A tryptophan, its broad indole ring following directly on a second tryptophan, marks one side of a surface that also displays prolines, leucines and arginines. The surface belongs to the target, an ER-bound oxygenase mpaB/mpaB'/Rubber oxygenase catalytic domain-containing protein from Dietzia.

Target sequence: MTGASTAGPGLIEHLRSRQFLFMLPRAVSLQLMHPAISAAILEHSPSPGFVWLHKQRSVPPTIAMAFDPHPETWIPRRIVVTHDTIRGTEADGNRYHSLDPEVFHFQHATYVDSLFETITRFRGPLGTEERRALYDRCCSWYRAYGISETPLPATVDDFDSYFRDQTGKLAVTPALTRYRGQLLRPRQWWPAAVPSGAIRTFLHPVAARALGVRPSAIDRAVSAAFTSASSLR

The starting design is an 84-residue minibinder: MTEEELEEAYSGKNRIIKVLEKNSGSREAREKAREIFEEGYSYMKRKGASEEEIEEFKFILRFTLSFFDNAEEILAYLEDALER

Predicted complex (target, then binder):
Amino acid sequence: MTGASTAGPGLIEHLRSRQFLFMLPRAVSLQLMHPAISAAILEHSPSPGFVWLHKQRSVPPTIAMAFDPHPETWIPRRIVVTHDTIRGTEADGNRYHSLDPEVFHFQHATYVDSLFETITRFRGPLGTEERRALYDRCCSWYRAYGISETPLPATVDDFDSYFRDQTGKLAVTPALTRYRGQLLRPRQWWPAAVPSGAIRTFLHPVAARALGVRPSAIDRAVSAAFTSASSLR
Amino acid sequence: MTEEELEEAYSGKNRIIKVLEKNSGSREAREKAREIFEEGYSYMKRKGASEEEIEEFKFILRFTLSFFDNAEEILAYLEDALER
């Protein structure tokens, strides 16, 4: 495989892959385990299909923003203001700052983790320079939101430490429990095309434990076949 | 539109994926995908969807279809329906 000779900027293109969308249960399960995100979802709480309805509306603009250096379209602004904003308890008729950078960055970090995992599973292991270059590009992606960079780890090693620390604090939340079925057996959009056995192998270990899921040998075989059939270049 | 109405309108996109996933080169498959899109679009119009809600619905469809290997052909086939 000679694709490894391509610098990290080319690897960001995998955000626009089906395979990234197949990995969404990994990212979304971690997001639902975050206490602030869980609280916000349940406050406006909704139909059984809410998770994938929300994500199919919010993820495409988020991906598009990674490739639009001048996001003057309404779609990226809408993500920042209305669809993916994390809200605490409203104190009055005014929205208090709905863009809590720590919480928003955690949501972004789950997509960065999923992108790295997507490439590793569907293309092959990333070398040290590929990891560094891809992470630098993911930082540019985060900066396109136009919010505080304070939570943004400076290097990929700092990101690895950050993500390990953040996921180590997660626990079962009411939102995770409520949407367990949608996460493990998606019925909408691109994640619905993924065999449930593969989904079980895609989960981050912290989320798998919280969901009470342990991939079987059969699940791993199904996942290997699925990833081989859907390989990236 | 209410969340339940949006969920109904957007349910067609999963069906479009399933129809095209197995045979996106087929004229029959593309005709069925167009029918499913028209169904969701008509539903949104009946429920009073705003111009912005309709634009979002079309954007998400274009995005969803862009993942097929023959996306250009699929989008060209649906062009008149998407430009309404």

Every structure and every verdict on binding here comes from computation, and none from experiment.

The binder meets the target with its first and third helices. On the first, Y10 lies against target L53, Q56 and R57, while I17 touches the paired tryptophans, W189 and W190. The third presents F59, F63 and F67, along with a salt bridge from E56 to target R57. Each variant is built on the current lead, initially the starting design.

The first variant combines E3R, I17L and F63L, and is far inferior by the score. In the lead, binder E3 touches target F50, I17 rests on both tryptophans, and F63 sits among target L21, P60, I63 and W189. Leucine may fill that nonpolar hollow less well than a phenyl ring, but the variant cannot be placed reliably on the target, and any of the three swaps could be responsible.

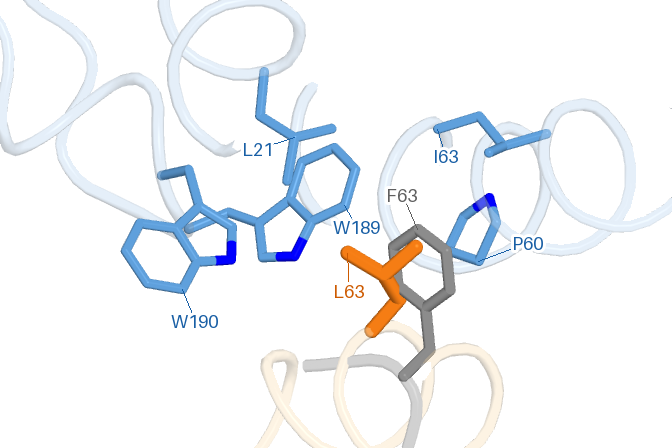
F63L near target L21, P60, I63 and W189, with the old side chain gray, the new one orange and target residues blue. Dashes in these pictures mark polar contacts in a single prediction; the text follows the consensus of the predictions, so the two can differ.

I17M, made alone, is predicted to be tolerated, with essentially no change. Methionine touches target W189 and W190 just as isoleucine does, suggesting that the rings accept either a branched or a flexible nonpolar partner. Binder E7 gains contact with target L53, and K13 a hydrogen bond to target Q56, without evident benefit. The starting design remains the lead.

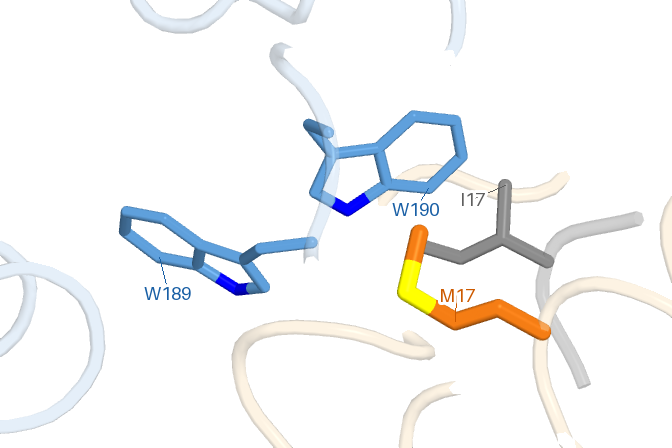
I17M beside target W189 and W190.

Together, L6I, E56W and F59V bring a large predicted loss. Beforehand, binder L6 leans on target L53, E56 pairs with target R57, and F59 covers target P60, P61 and I75. The swaps remove a charge, shrink an aromatic contact and put two β-branched residues into helices. Each is a plausible cost, though no dependable model of the complex emerges to distinguish them.

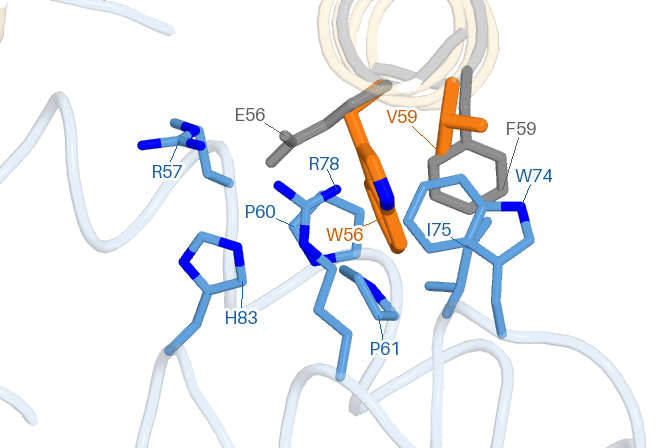
E56W and F59V, overlaid on the lead's pose, near target R57, P60, P61 and W74.

With L6V and N14K, predicted binding is much weaker. Both swaps fall on the first helix, where L6 meets target L53, and N14 touches target Q188 and hydrogen-bonds to the backbone of target R187. Valine has less reach than leucine, and lysine cannot reproduce the geometry of a short amide. The variant's placement is uncertain, so these explanations remain inferences.

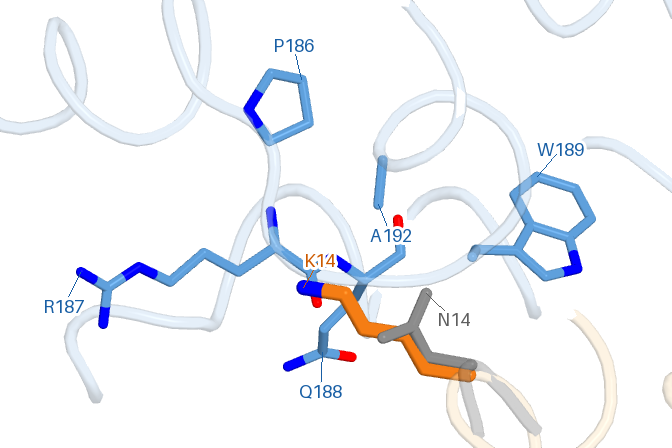
N14K, overlaid on the lead's pose, beside target R187, Q188 and W189.

The next variant carries I17R, R30Y and T64N, and the predicted effect is positive. Binder T64 hydrogen-bonds to target W189 and uses its backbone to bond to W190, whereas N64 can engage both through its side chain. R17 keeps contact with target W190 but gives up W189, which binder F63 also leaves. Position 30, on the second helix, has no lasting target contact before or after. The amide is a plausible source of the gain, although this variant does not isolate it. All three swaps enter the current lead.

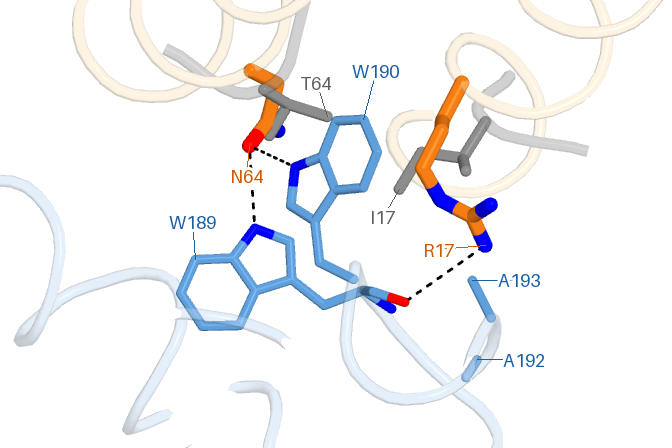
I17R and T64N near target W189, W190, A192 and A193.

N64L is predicted to be severely damaging. Leucine is close to asparagine in size and shape, but its side chain cannot hydrogen-bond to target W189 and W190, and the binder no longer settles into a credible position. Despite its aromatic neighbors, this spot appears to need polar groups.

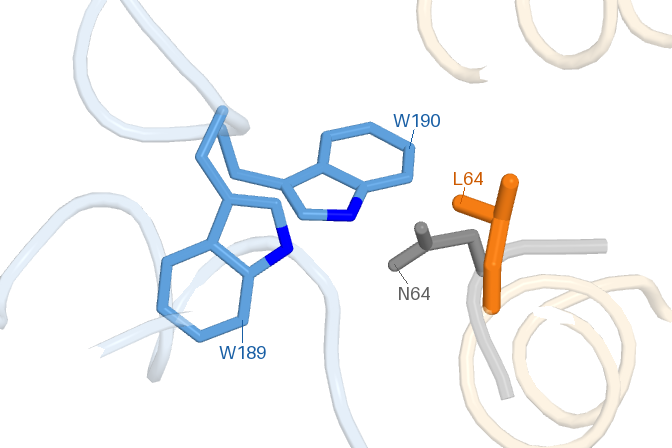
N64L next to target W189 and W190.

R17M yields a predicted gain and is carried forward. Both side chains lie against target W190, but methionine offers the ring an uncharged, polarizable surface and probably costs less to withdraw from water. Small adjustments elsewhere may contribute, since binder K13 now hydrogen-bonds to target Q56 and I60 reaches target R57.

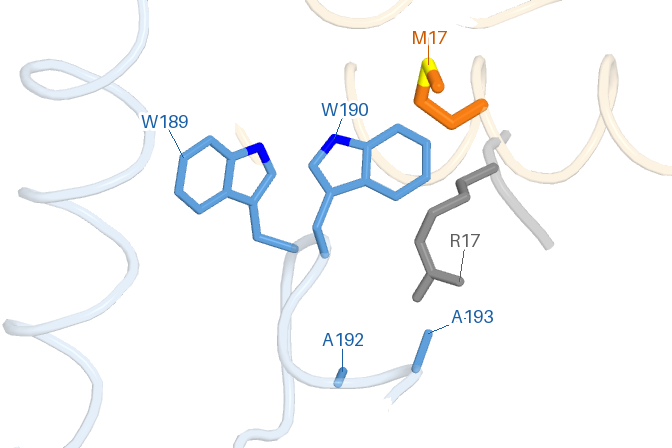
R17M with target W189, W190, A192 and A193.

For E53L, F59R and F67W together, the predicted effect is strongly negative. Binder E53 has no persistent partner on the target. F59, however, covers target P60, P61 and A64, and F67 fits among target R16, S17, R18, L21 and W190. Arginine would bring charge onto a nonpolar patch, and tryptophan might crowd its neighbors. Without a trustworthy bound structure, neither can be singled out.

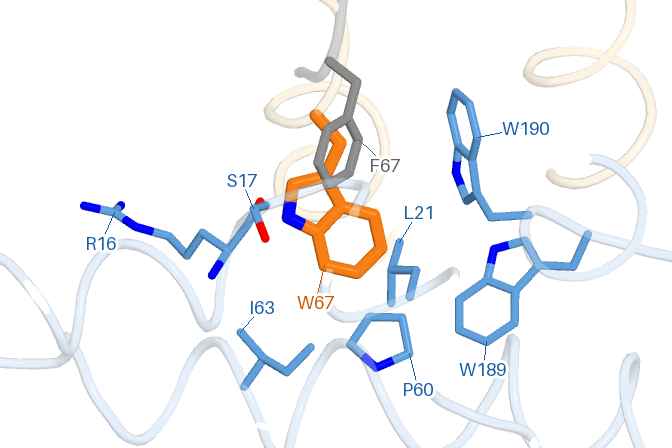
F67W among target R16, S17, L21 and W190.

N64T restores the starting residue and is far inferior to the current lead by the score. Threonine still hydrogen-bonds to target W189, but the bond to W190 again involves backbone, and binder F63 loses touch with target L21. New contacts from binder N14 and M17 to target W189 do not compensate. This single swap shows that asparagine matters in the present lead, perhaps because its amide reaches farther than a hydroxyl and suits both partners.

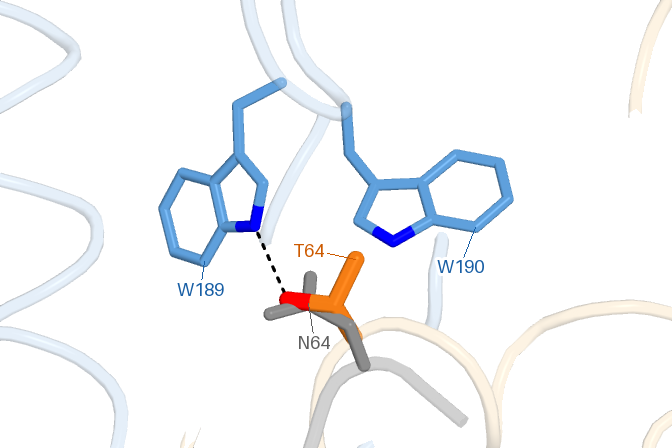
N64T beside target W189 and W190.

Pairing Y10G with I60Q produces a large predicted loss. Glycine retains none of the tyrosine's contacts with target L53, Q56 and R57, and it is also a poor helix former. Q60 stays against target P60 and trades the isoleucine's packing against target R57 for a hydrogen bond to its backbone. Meanwhile, binder E56 shifts its salt bridge from target R57 to R78. The surroundings of R57 are thus disturbed from both helices, and the two swaps may share the cost.

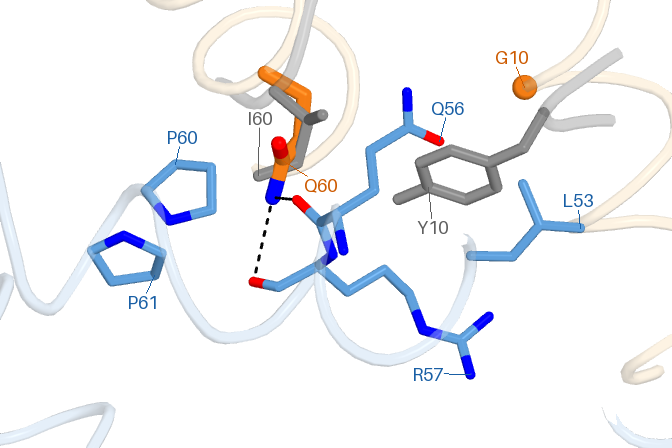
Y10G and I60Q near target L53, Q56, R57 and P60.

K13Q leaves predicted binding about the same. The lysine's hydrogen bond to target Q56 disappears, and glutamine finds no regular partner. Salt bridges appear between binder E21 and target R18 and between binder E56 and target R78, so the lost bond is probably either minor or offset. The lead keeps K13.

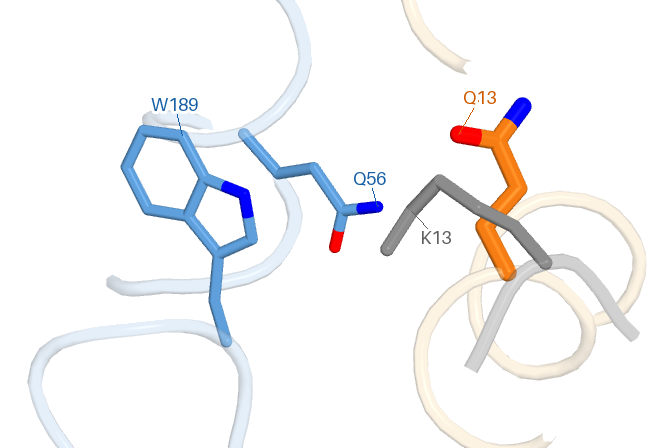
K13Q with target Q56 and W189.

G40T and F67L are jointly predicted to be advantageous, and both pass into the current lead. Position 40, on the second helix, makes no sustained contact with the target in either form. L67 keeps the phenylalanine's contacts with target R16, S17, L21 and W190 while releasing R18. Around it, binder F68 meets target W190 and M17 reaches target W189. A smaller side chain may let these neighbors close in, or replacing glycine may steady the second helix; the variant cannot separate the two effects.

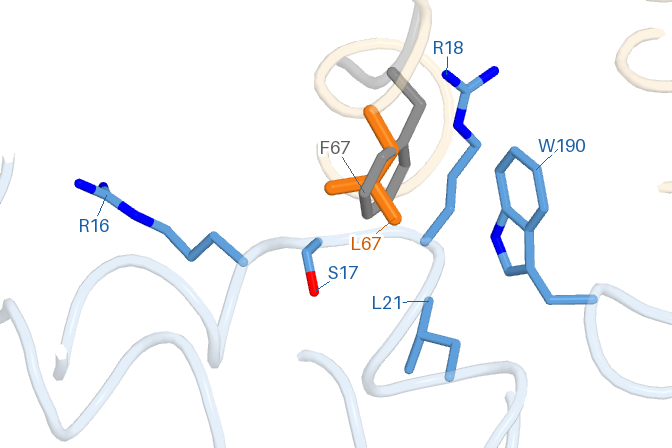
F67L among target R16, S17, R18, L21 and W190.

Predicted binding is weaker with N64Y and L67I. The tyrosine reaches target L21, Q56, P60 and W189 and bonds to the Q56 backbone, but the asparagine's hydrogen bonds to the tryptophans are gone. I67 exchanges target R16 and L21 for R18. Binder M17, F63 and F68 also lose contacts, which suggests that the new side chains find room at their neighbors' expense.

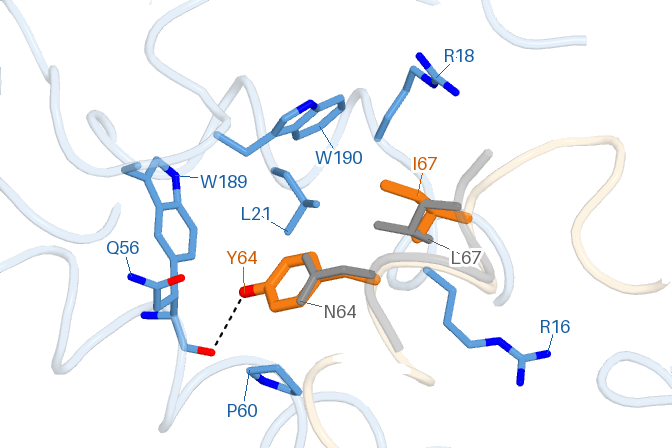
N64Y and L67I near target R18, L21, Q56, P60, W189 and W190.

The variant with K18L, S42D and I60L is inferior by the score. Binder positions 18 and 42 have no stable target contacts, and L60 touches target R57 and P60 as isoleucine does. Apart from binder K13 no longer resting against target Q56, the contacts offer little explanation. The cost could lie within the binder, since aspartate tends to destabilize the body of a helix.

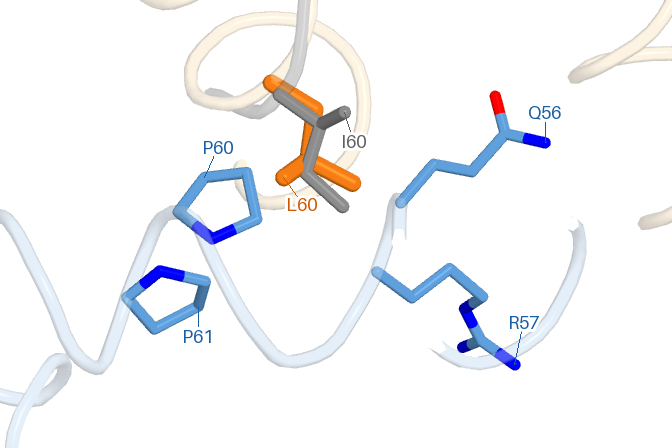
I60L beside target Q56, R57, P60 and P61.

E3K with D69L is predicted to be highly damaging. Binder E3 only grazes target P46, S47, F50 and L53, while D69, in the loop after the third helix, forms a salt bridge with target R18. Leucine cannot make that bridge, and both swaps make the binder more positive opposite an arginine-rich surface. Electrostatics is a reasonable suspect, although the variant has no well-defined bound arrangement to inspect.

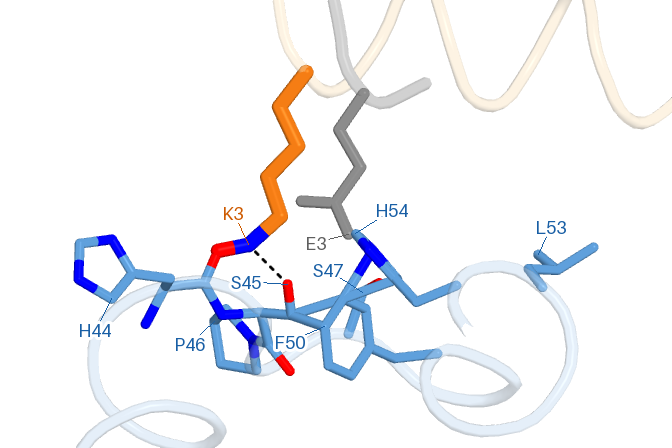
E3K near target P46, S47, F50 and L53.

Combining E3R, L6A and L67F makes predicted binding far weaker. In the lead, E3 and L6 merely brush the target around L53, while L67 nestles against target R16, S17, L21 and W190. The model cannot position this variant with confidence. Phenylalanine at 67 is compatible with earlier leads, so the first-helix swaps probably contribute, though neither is tested alone.

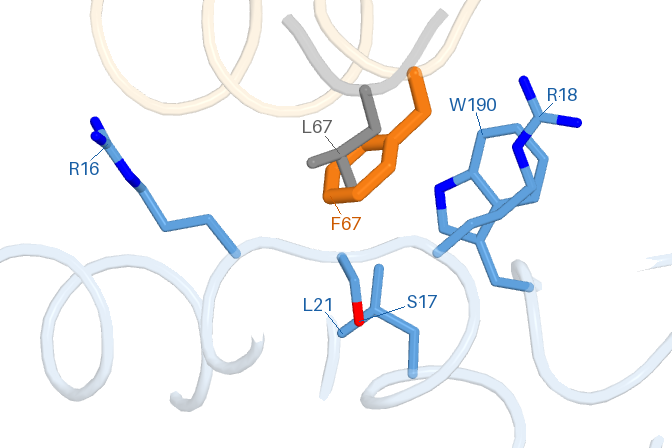
L67F among target R16, S17, R18, L21 and W190.

The best design overall differs from the start by I17M, R30Y, G40T, T64N and F67L. It is far superior to the start by the score, and its interface is modelled with confidence.

Final sequence: MTEEELEEAYSGKNRIMKVLEKNSGSREAYEKAREIFEETYSYMKRKGASEEEIEEFKFILRFNLSLFDNAEEILAYLEDALER

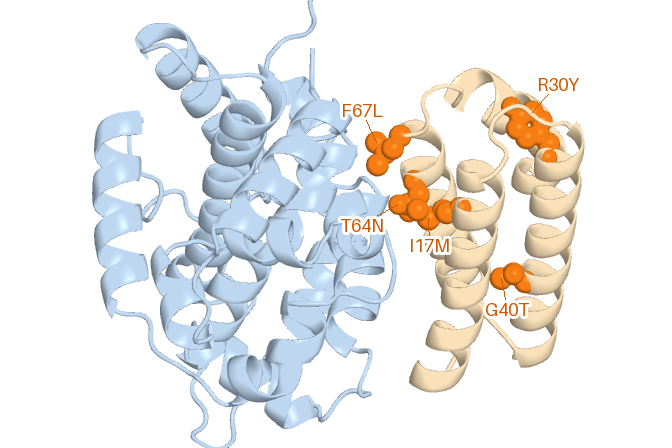
The whole final complex, with the target pale blue, the binder pale orange and side chains that differ from the start as orange spheres.

The predictions favor a binder that surrounds target W189 and W190 with nonpolar side chains while supplying one well-placed amide. Asparagine at binder position 64 is the clearest preference, since leucine and threonine each bring a large predicted loss. At position 17, methionine is favored over arginine and, in the starting background, matches isoleucine. L67 and F68 complete the cover of target W190, although the support for leucine is shared with G40T.

Along the rest of the interface, the favored design keeps binder F59 and F63 over the nonpolar patch around target P60, with I60 beside them and Y10 against target L53, Q56 and R57. Acidic residues at binder positions 56 and 69 answer target R57 and R18, while K13 appears replaceable. Variants that shrink the rings at positions 10, 59 or 63, remove those acids, alter L6 or put a positive charge at position 3 all fare poorly in the predictions. These changes are best avoided, with the caution that each is seen only in company with other swaps.